# Design review: a nanobody against a glycerol operon regulatory protein

Target, the glycerol operon regulatory protein from Bacillales: MEGTEHQQVNSTVERALILLELVSEKGEGVALAELVKEVGLPKTTIYRLLETLKSRNYVQFDPSTDKYSIGLKTLEIGVFGLHKMQIVEVASRHLRELSEITGETSFFAAYHSGETVYLYKIEGSRSISIRAELGMRRPVHCTAVGKAILSTYSREEVNRIIQEKGMARYTPNTIVDLEQLHEELRNIRKAGYAMDREEIEAGLTCYAVPIYNYTGRSVGTISLGGPASRMVENKNELTRELMEAGLRISRRLGFVPRIGSKL

Starting nanobody: EVQLLESGGGEVQPGGSLRLSCAASGFLLSRYIMHWYRQAPGKQREWVSTIDTDGKTYYASSVKGRFTISRDNAKNTLYLQMSSLRAEDTAVYYCAKDRKLRGRSYGTDYWGQGTLVTVKP

Predicted complex (target, then binder):
């Protein structure tokens, strides 16, 4: 075609964006065959574009259903330009209250593809505080946020995540044995919160709890983080306030705890 | 584009030695935490060794005292010196890059293709 109507448009980029938009519109996921029908490009072309989007976490693929769905990378990018999301909007007031009561920095984080991503932060008032920035990615095996999320998963799911992402040592305290990780996750389920015992950085201790929505599924976590000595000294107060805030946020998202639940 | 290319694998008798190399391109190896992992047939991939940006090294208990991780910043190459090899060291060995850059993001984000080490019984 001599000169396209969109001559300043890179057709490969446009095609990838159209696929991303189509995948996002199909909330339960979409098969490759359906995308081929809707776009009208060769199957091999669409497959290569989807694999590129998948490699950058813009889409994800479920081999049990053979369907593509939207990936967490789209959320990460959106948060940088947009500060409000339904979960973040609901959580932000409770995180502010939590930071005001405790004096510590509070966070909301999500999980995707075996890693945690910090999406919202309220700075604490104390003069010495832990730096963590929005969009930072952290491993799941050695962070309070990651371990809190893993505690909501089955043993088989945890094993798959660790197989894919590894379980490297970052400090002398990092758990690097899979069976020890499972014991830690069991303890987290009993206690109702996770603790990072200087496992990713010396001097850093965090507490985290999962956040649940109306389906009963975990949709993220909230956490408190700070200098290890202060966080340990105030453990009982910090974990109590954190768990209470987590329950309030989850209730605002439609979560209904079962009778006898300690969450 | 980030690439990690392992070499130096092969067959060796028990008690023998091998030196694995991992040539890195697309990034400065000295700026990131680097790992070695291995995966034996039918087993979970397991962490073997780590070298931090400040040169501190860590080892899995199964290899401590027998393996040495190092790097040559001028050649942008990571090494694993393996000695006193045992049958249970038979595995595909992977070089891996971490995101860590001065306390920012963490977590392994790139893997090499692997190099096979076979310790003959």
């Amino acid at each position: 075609m001599e000169g396209t109507e969109h001559q300043q448009v890179n057709s490969t980029v446009e095609r990838a964006l159209i696929l991303l938009e189509l995948v996002s519109e199909k909330g339960e996921g979409v098969a490759l065959a359906e995308l081929v029908k809707e776009v009208g490009l060769p199957k091999t072309t669409i497959y290569r574009l989807l694999e590129t989007l998948k490699s950058r976490n813009y889409v994800q693929f479920d081999p049990s259903t053979d369907k593509y769905s939207i990936g967490l990378k789209t959320l990460e990018i959106g948060v940088f330009g947009l500060h409000k999301m339904q979960i973040v909007e609901v959580a932000s007031r409770h995180l502010r209250e939590l930071s005001e009561i405790t004096g510590e920095t509070s966070f909301f984080a999500a999980y995707h593809s075996g890693e945690t991503v910090y999406l919202y932060k309220i700075e604490g008032s104390r003069s010495i505080s832990i730096r963590a920035e929005l969009g930072m990615r952290r491993p799941v095996h050695c962070t309070a946020v990651g371990k809190a999320i893993l505690s909501t998963y089955s043993r088989e799911e945890v094993n798959r995540i660790i197989q894919e992402k590894g379980m490297a040592r970052y400090t002398p305290n990092t758990i690097v044995d899979l069976e020890q990780l499972h014991e830690e996750l069991r303890n987290i389920r009993k206690a109702g919160y996770a603790m990072d015992r200087e496992e990713i950085e010396a001097g850093l201790t965090c507490y985290a709890v999962p956040i649940y929505n109306y389906t009963g599924r975990s949709v993220g976590t909230i956490s408190l983080g700070g200098p290890a000595s202060r966080m340990v000294e105030n453990k009982n107060e910090l974990t109590r306030e954190l768990m209470e805030a987590g329950l309030r946020i989850s209730r605002r998202l439609g979560f209904v705890p079962r009778i006898g639940s300690k969450l | 584009e980030v690439q990690l290319l392992e070499s130096g694998g092969g067959e060796v008798q028990p008690g023998g030695s091998l030196r694995l190399s991992c040539a890195a391109s697309g990034f400065l190896l000295s700026r990131y935490i680097m790992h070695w992992y291995r995966q034996a047939p039918g087993k979970q991939r397991e962490w073997v060794s780590t070298i931090d940006t400040d040169g501190k090294t860590y080892y899995a208990s199964s290899v401590k005292g027998r393996f040495t991780i190092s790097r040559d910043n001028a050649k942008n190459t990571l090494y694993l010196q393996m000695s006193s090899l045992r049958a249970e060291d038979t595995a595909v060995y992977y070089c891996a890059k971490d995101r860590k850059l001065r306390g920012r993001s963490y977590g392994t984000d790139y893997w090499g293709q692997g190099t096979l080490v076979t310790v003959k019984p």

The site comprised target Glu115, the stretch from Met136 to Pro139, a helix-and-loop region between Asn159 and Leu178, and Ile200 and Glu201. The nanobody's framework lay against target Gln163 and Gly166 to Arg169, while CDR3 reached target Glu115, Arg137 and Tyr170. Numbering is sequential along each chain and follows no antibody scheme.

All structures and changes in binding described here were computed, not measured. Each round was compared with the baseline, the best design up to that point.

## CDR3 beside target Glu115

In round 1, Arg99Asn was predicted to impair engagement with the target severely. Binder Arg99 had formed a salt bridge with target Glu115, despite lying near the positive target Arg137. Short, neutral asparagine cannot supply that charge pairing, a likely cause, although the variant could not be placed reliably.

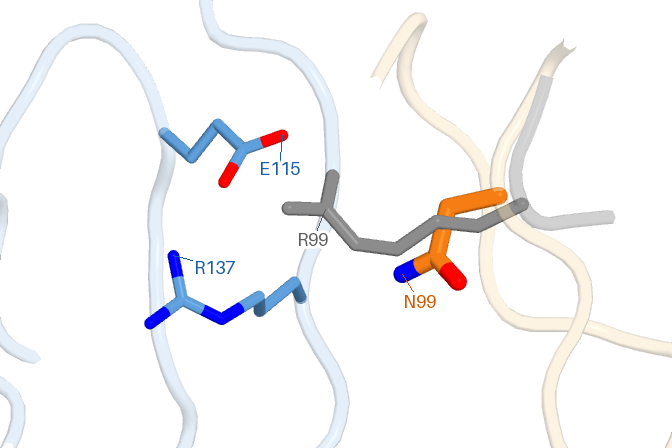
Arg99Asn laid onto the earlier pose, with the old side chain gray, the new one orange, and target Glu115 and Arg137 blue. In every panel, a dashed line is a polar contact in that particular model; the description keeps to bonds found in a majority of the models.

In round 2, Arg99Tyr was computed to be highly detrimental to binding. Again no dependable pose emerged, suggesting that aromatic bulk was no substitute for a positive charge. The starting design remained the baseline.

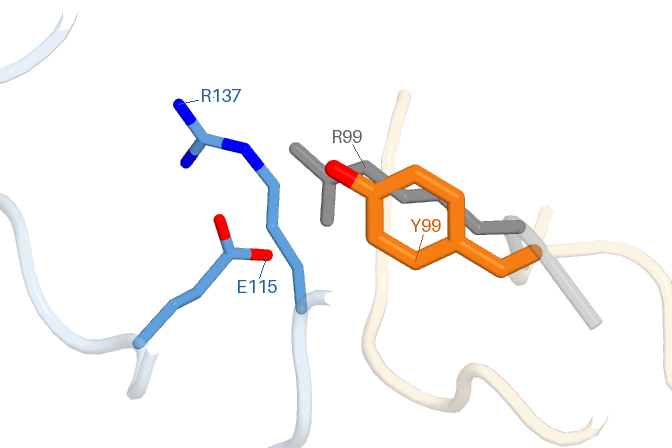
Arg99Tyr laid onto the earlier pose, with target Glu115 and Arg137.

## CDR2 beside target Tyr170

Modelling in round 3 suggested that Asp52Gln enhanced recognition, and it entered the baseline. The aspartate had made no steady contact, whereas the longer, neutral glutamine grazed target Tyr170. Binder Ser105 stopped packing against target Arg137. Extra reach or the removal of a charge may have helped.

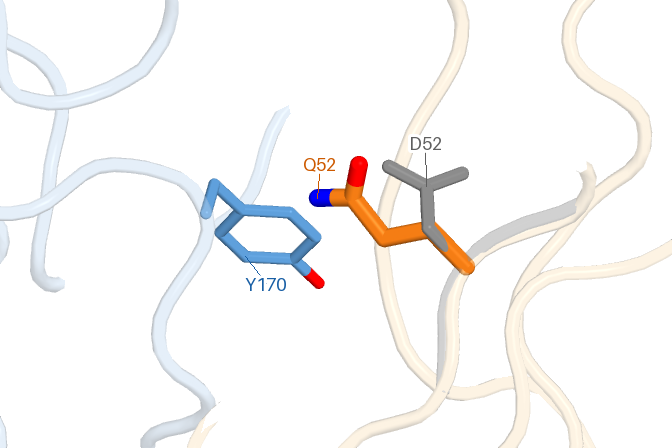
Asp52Gln beside target Tyr170, with the old binder laid onto the new pose.

## CDR3 along the target strands

Round 4's Tyr106Met seemed, in the prediction, to hurt binding badly. Binder Tyr106 had shared a backbone hydrogen bond with target Arg137 and nestled against target Arg138, Pro139, Tyr170 and Ile200. Methionine yielded no trustworthy pose, perhaps because a flexible chain filled that space less well than a rigid ring.

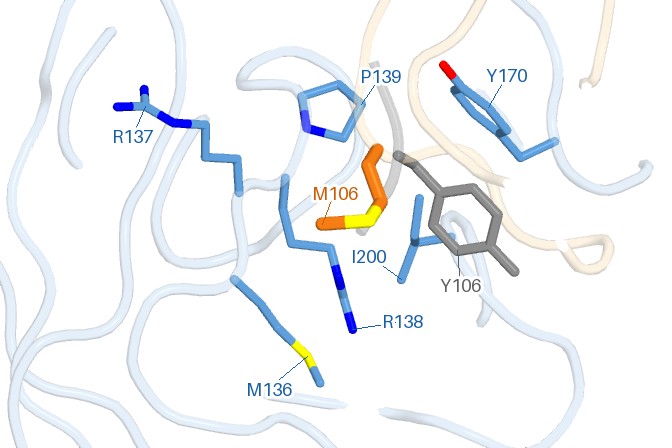
Tyr106Met laid onto the earlier pose, with target Met136 to Pro139, Tyr170 and Ile200.

Round 5 applied Arg99Tyr to the baseline carrying Gln52, and predicted engagement was impaired. Arginine had paired with target Glu115 and leaned on target Arg137. Tyrosine lost the salt bridge and only brushed Arg137.

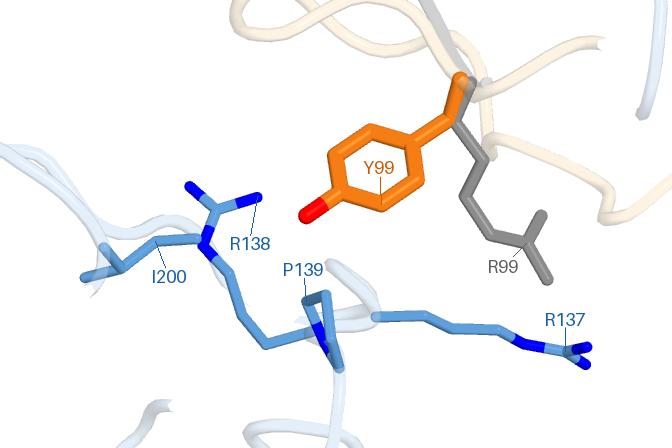
Arg99Tyr with target Arg137 to Pro139 and Ile200, the old binder laid onto the new pose.

In round 6, Thr108Ile was strongly detrimental to modelled binding. Binder Thr108 had only skimmed target Glu115, Lys165 and Tyr170, yet the variant had no reliable pose. A larger, nonpolar side chain may suit these polar neighbours poorly, but such light contacts hardly explained the size of the drop.

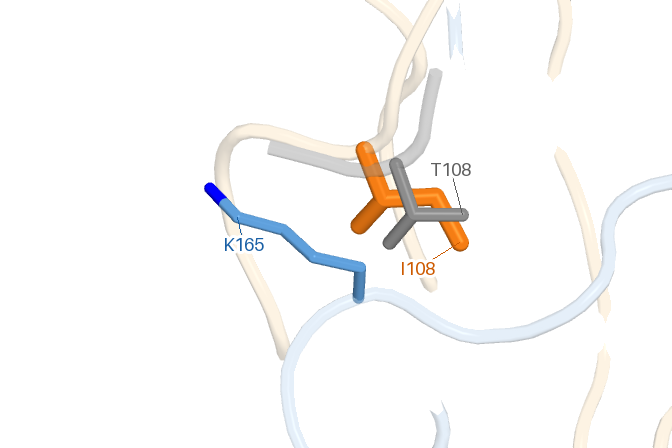
Thr108Ile with target Lys165.

The round 7 model indicated that Ser105Gly improved recognition, and it was carried forward. Serine had hydrogen-bonded to the backbone of target Arg137, while glycine made only glancing contact with target Met136 and Arg137. Binder Tyr37 also lost its packing against target Ala168, and binder Arg104 its backbone hydrogen bond to target Arg138. These losses did not explain the gain; glycine's backbone freedom possibly eased the loop's fit.

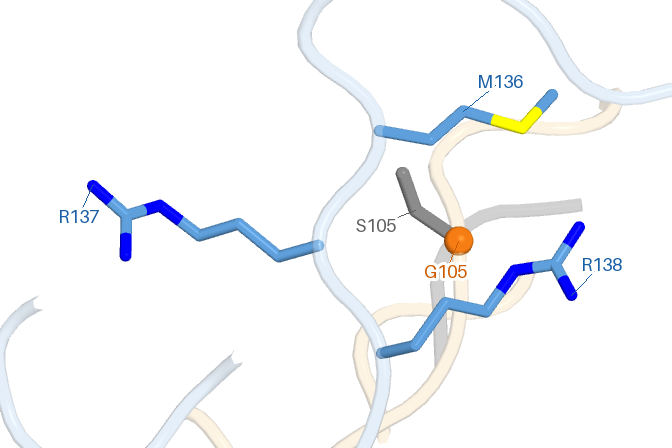
Ser105Gly with target Met136, Arg137 and Arg138.

In round 8, Arg99Tyr on this new baseline appeared to hurt predicted binding greatly. Tyrosine still rested against target Arg137, but the salt bridge to target Glu115 disappeared, as did the backbone hydrogen bond from binder Gly107 to target Tyr170.

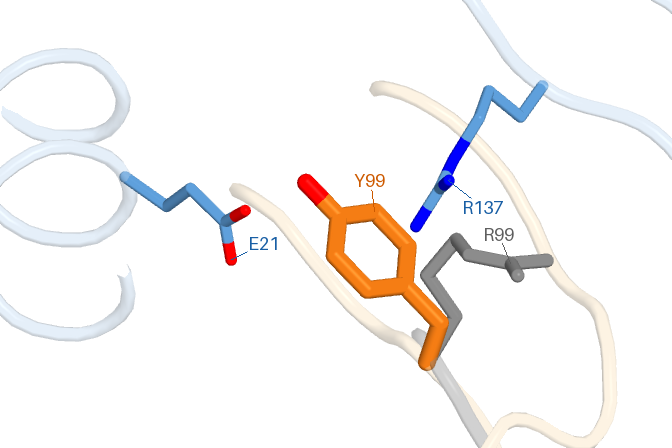
Arg99Tyr with target Glu21 and Arg137, the old binder laid onto the new pose.

## CDR2 and the target loop from Arg169 to Pro172

With Tyr58Arg in round 9, engagement was expected to be far weaker. Binder Tyr58 had lain along target Arg169, Tyr170, Thr171 and Pro172. The variant could not be positioned with confidence; losing the ring and bringing a positive charge near target Arg169 were both plausible causes.

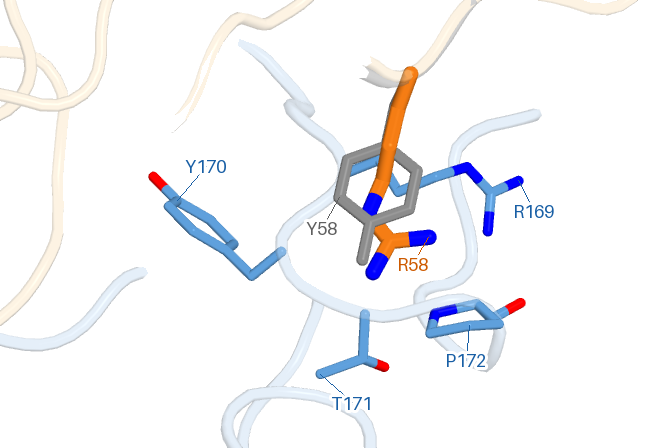
Tyr58Arg laid onto the earlier pose, with target Arg169 to Pro172.

In round 10, Tyr58Thr was detrimental to computed binding. Threonine made no lasting contact, probably being too short to cover the loop. Target Tyr170 also lost its packing with binder Ile33 and the hydrogen bond that binder Gln52 had by then formed to its backbone, while binder Arg102 approached the like-charged target Lys26.

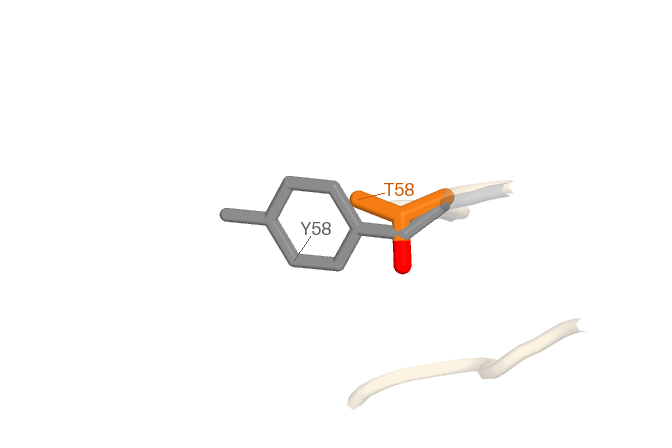
Tyr58Thr, with the old binder laid onto the new pose.

## CDR3 from position 99 to 104

Modelling in round 11 suggested that Leu101Tyr enhanced recognition, and it joined the baseline. Neither side chain touched the target steadily, so the contacts left the improvement unexplained.

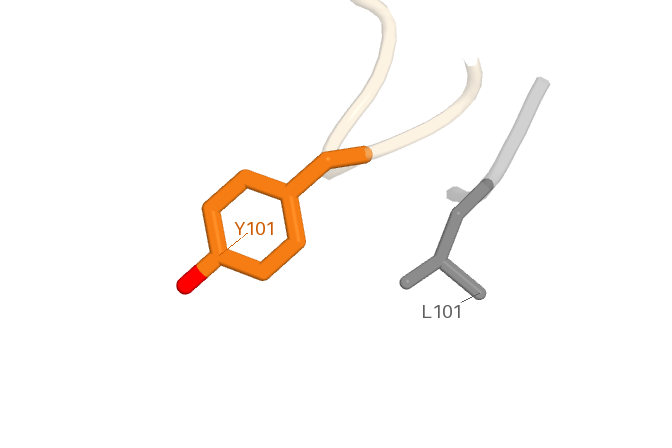
Leu101Tyr, with no target residue close enough to draw.

In round 12, Arg99Tyr alongside Tyr101 seemed to hurt modelled binding severely. Packing against target Arg137 survived, but the salt bridge to target Glu115 did not. Binder Tyr106 also lost its backbone pairing with target Arg137 and its packing against target Tyr170, suggesting that the disturbance spread along CDR3.

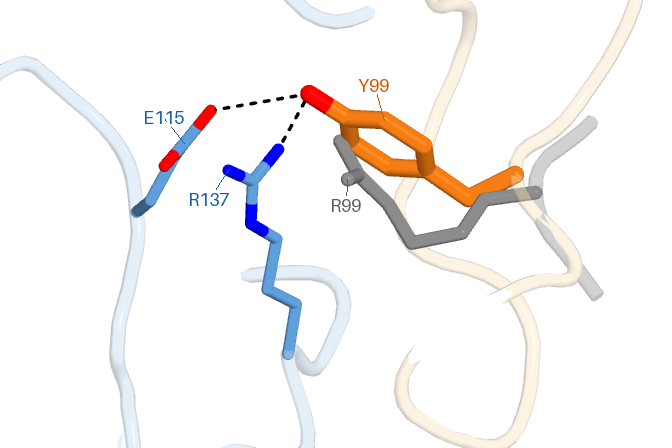
Arg99Tyr with target Glu115 and Arg137.

With Lys100Ser in round 13, engagement was predicted to be roughly preserved, and the baseline stood. Neither residue held a steady target contact, so this charge apparently mattered much less than its neighbour's.

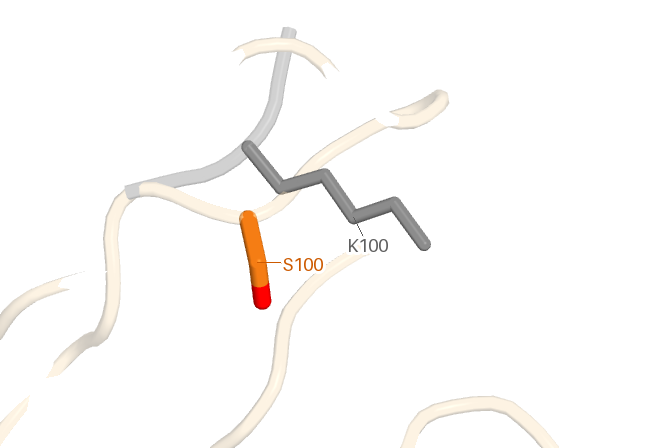
Lys100Ser, with the old binder laid onto the new pose.

In round 14, Arg104Glu was about neutral for predicted binding and was not kept. Both residues merely brushed target Met136, which probably explained why even a charge reversal was tolerated.

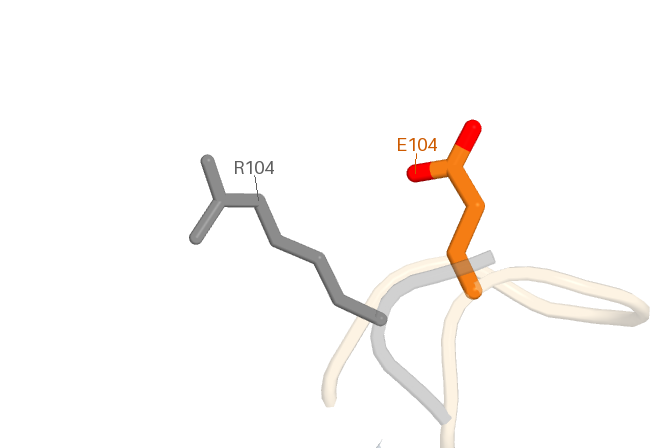
Arg104Glu, with no target residue close enough to draw.

## CDR2 at position 57

The round 15 model indicated that Thr57Ile improved recognition, and it was kept. Neither residue contacted the target consistently. An indirect effect on neighbouring binder Tyr58 was conceivable, but the contacts offered no explanation.

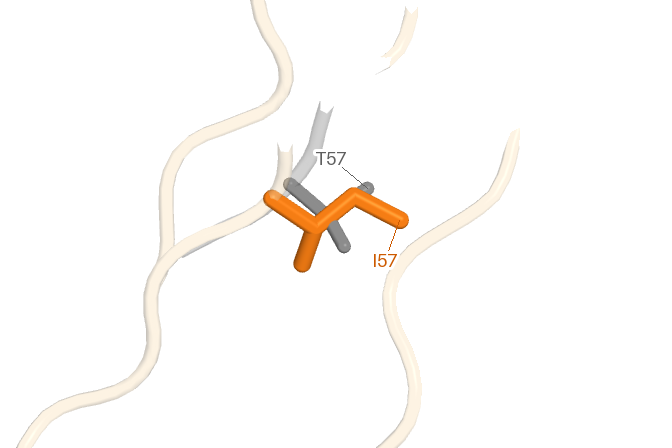
Thr57Ile, with no target residue close enough to draw.

## The whole interface

The best design combined Asp52Gln, Thr57Ile, Leu101Tyr and Ser105Gly. It ranked far above the start in predicted binding, and its interface was modelled with confidence.

Final nanobody: EVQLLESGGGEVQPGGSLRLSCAASGFLLSRYIMHWYRQAPGKQREWVSTIQTDGKIYYASSVKGRFTISRDNAKNTLYLQMSSLRAEDTAVYYCAKDRKYRGRGYGTDYWGQGTLVTVKP

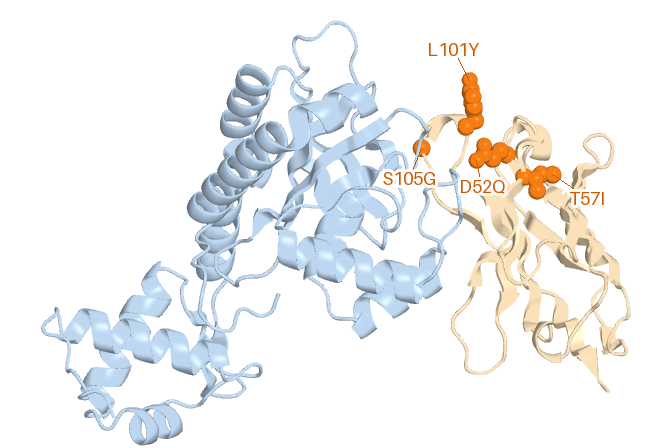
The final complex, with the target pale blue, the binder pale orange and the side chains that differ from the start as orange spheres.

In this model, binder Tyr37, Gln39, Gln44, Arg45, Trp47 and Trp111 formed the framework's contact surface, while binder Ile33 and Asp98 met target Tyr170. None of these was varied, so their requirements remained untested.

Among the binder positions tested, the predictions favored arginine at 99 to pair with target Glu115, tyrosine at 106 against target Pro139, Tyr170 and Ile200, and tyrosine at 58 along target Arg169 to Pro172. They also preferred glutamine at 52, within reach of the backbone of target Tyr170, and, for less clear reasons, glycine at 105, tyrosine at 101 and isoleucine at 57. Positions 100 and 104 tolerated the replacements tried. The predictions argued against giving up the positive charge at 99, removing the ring at 58 or 106, or placing isoleucine at 108.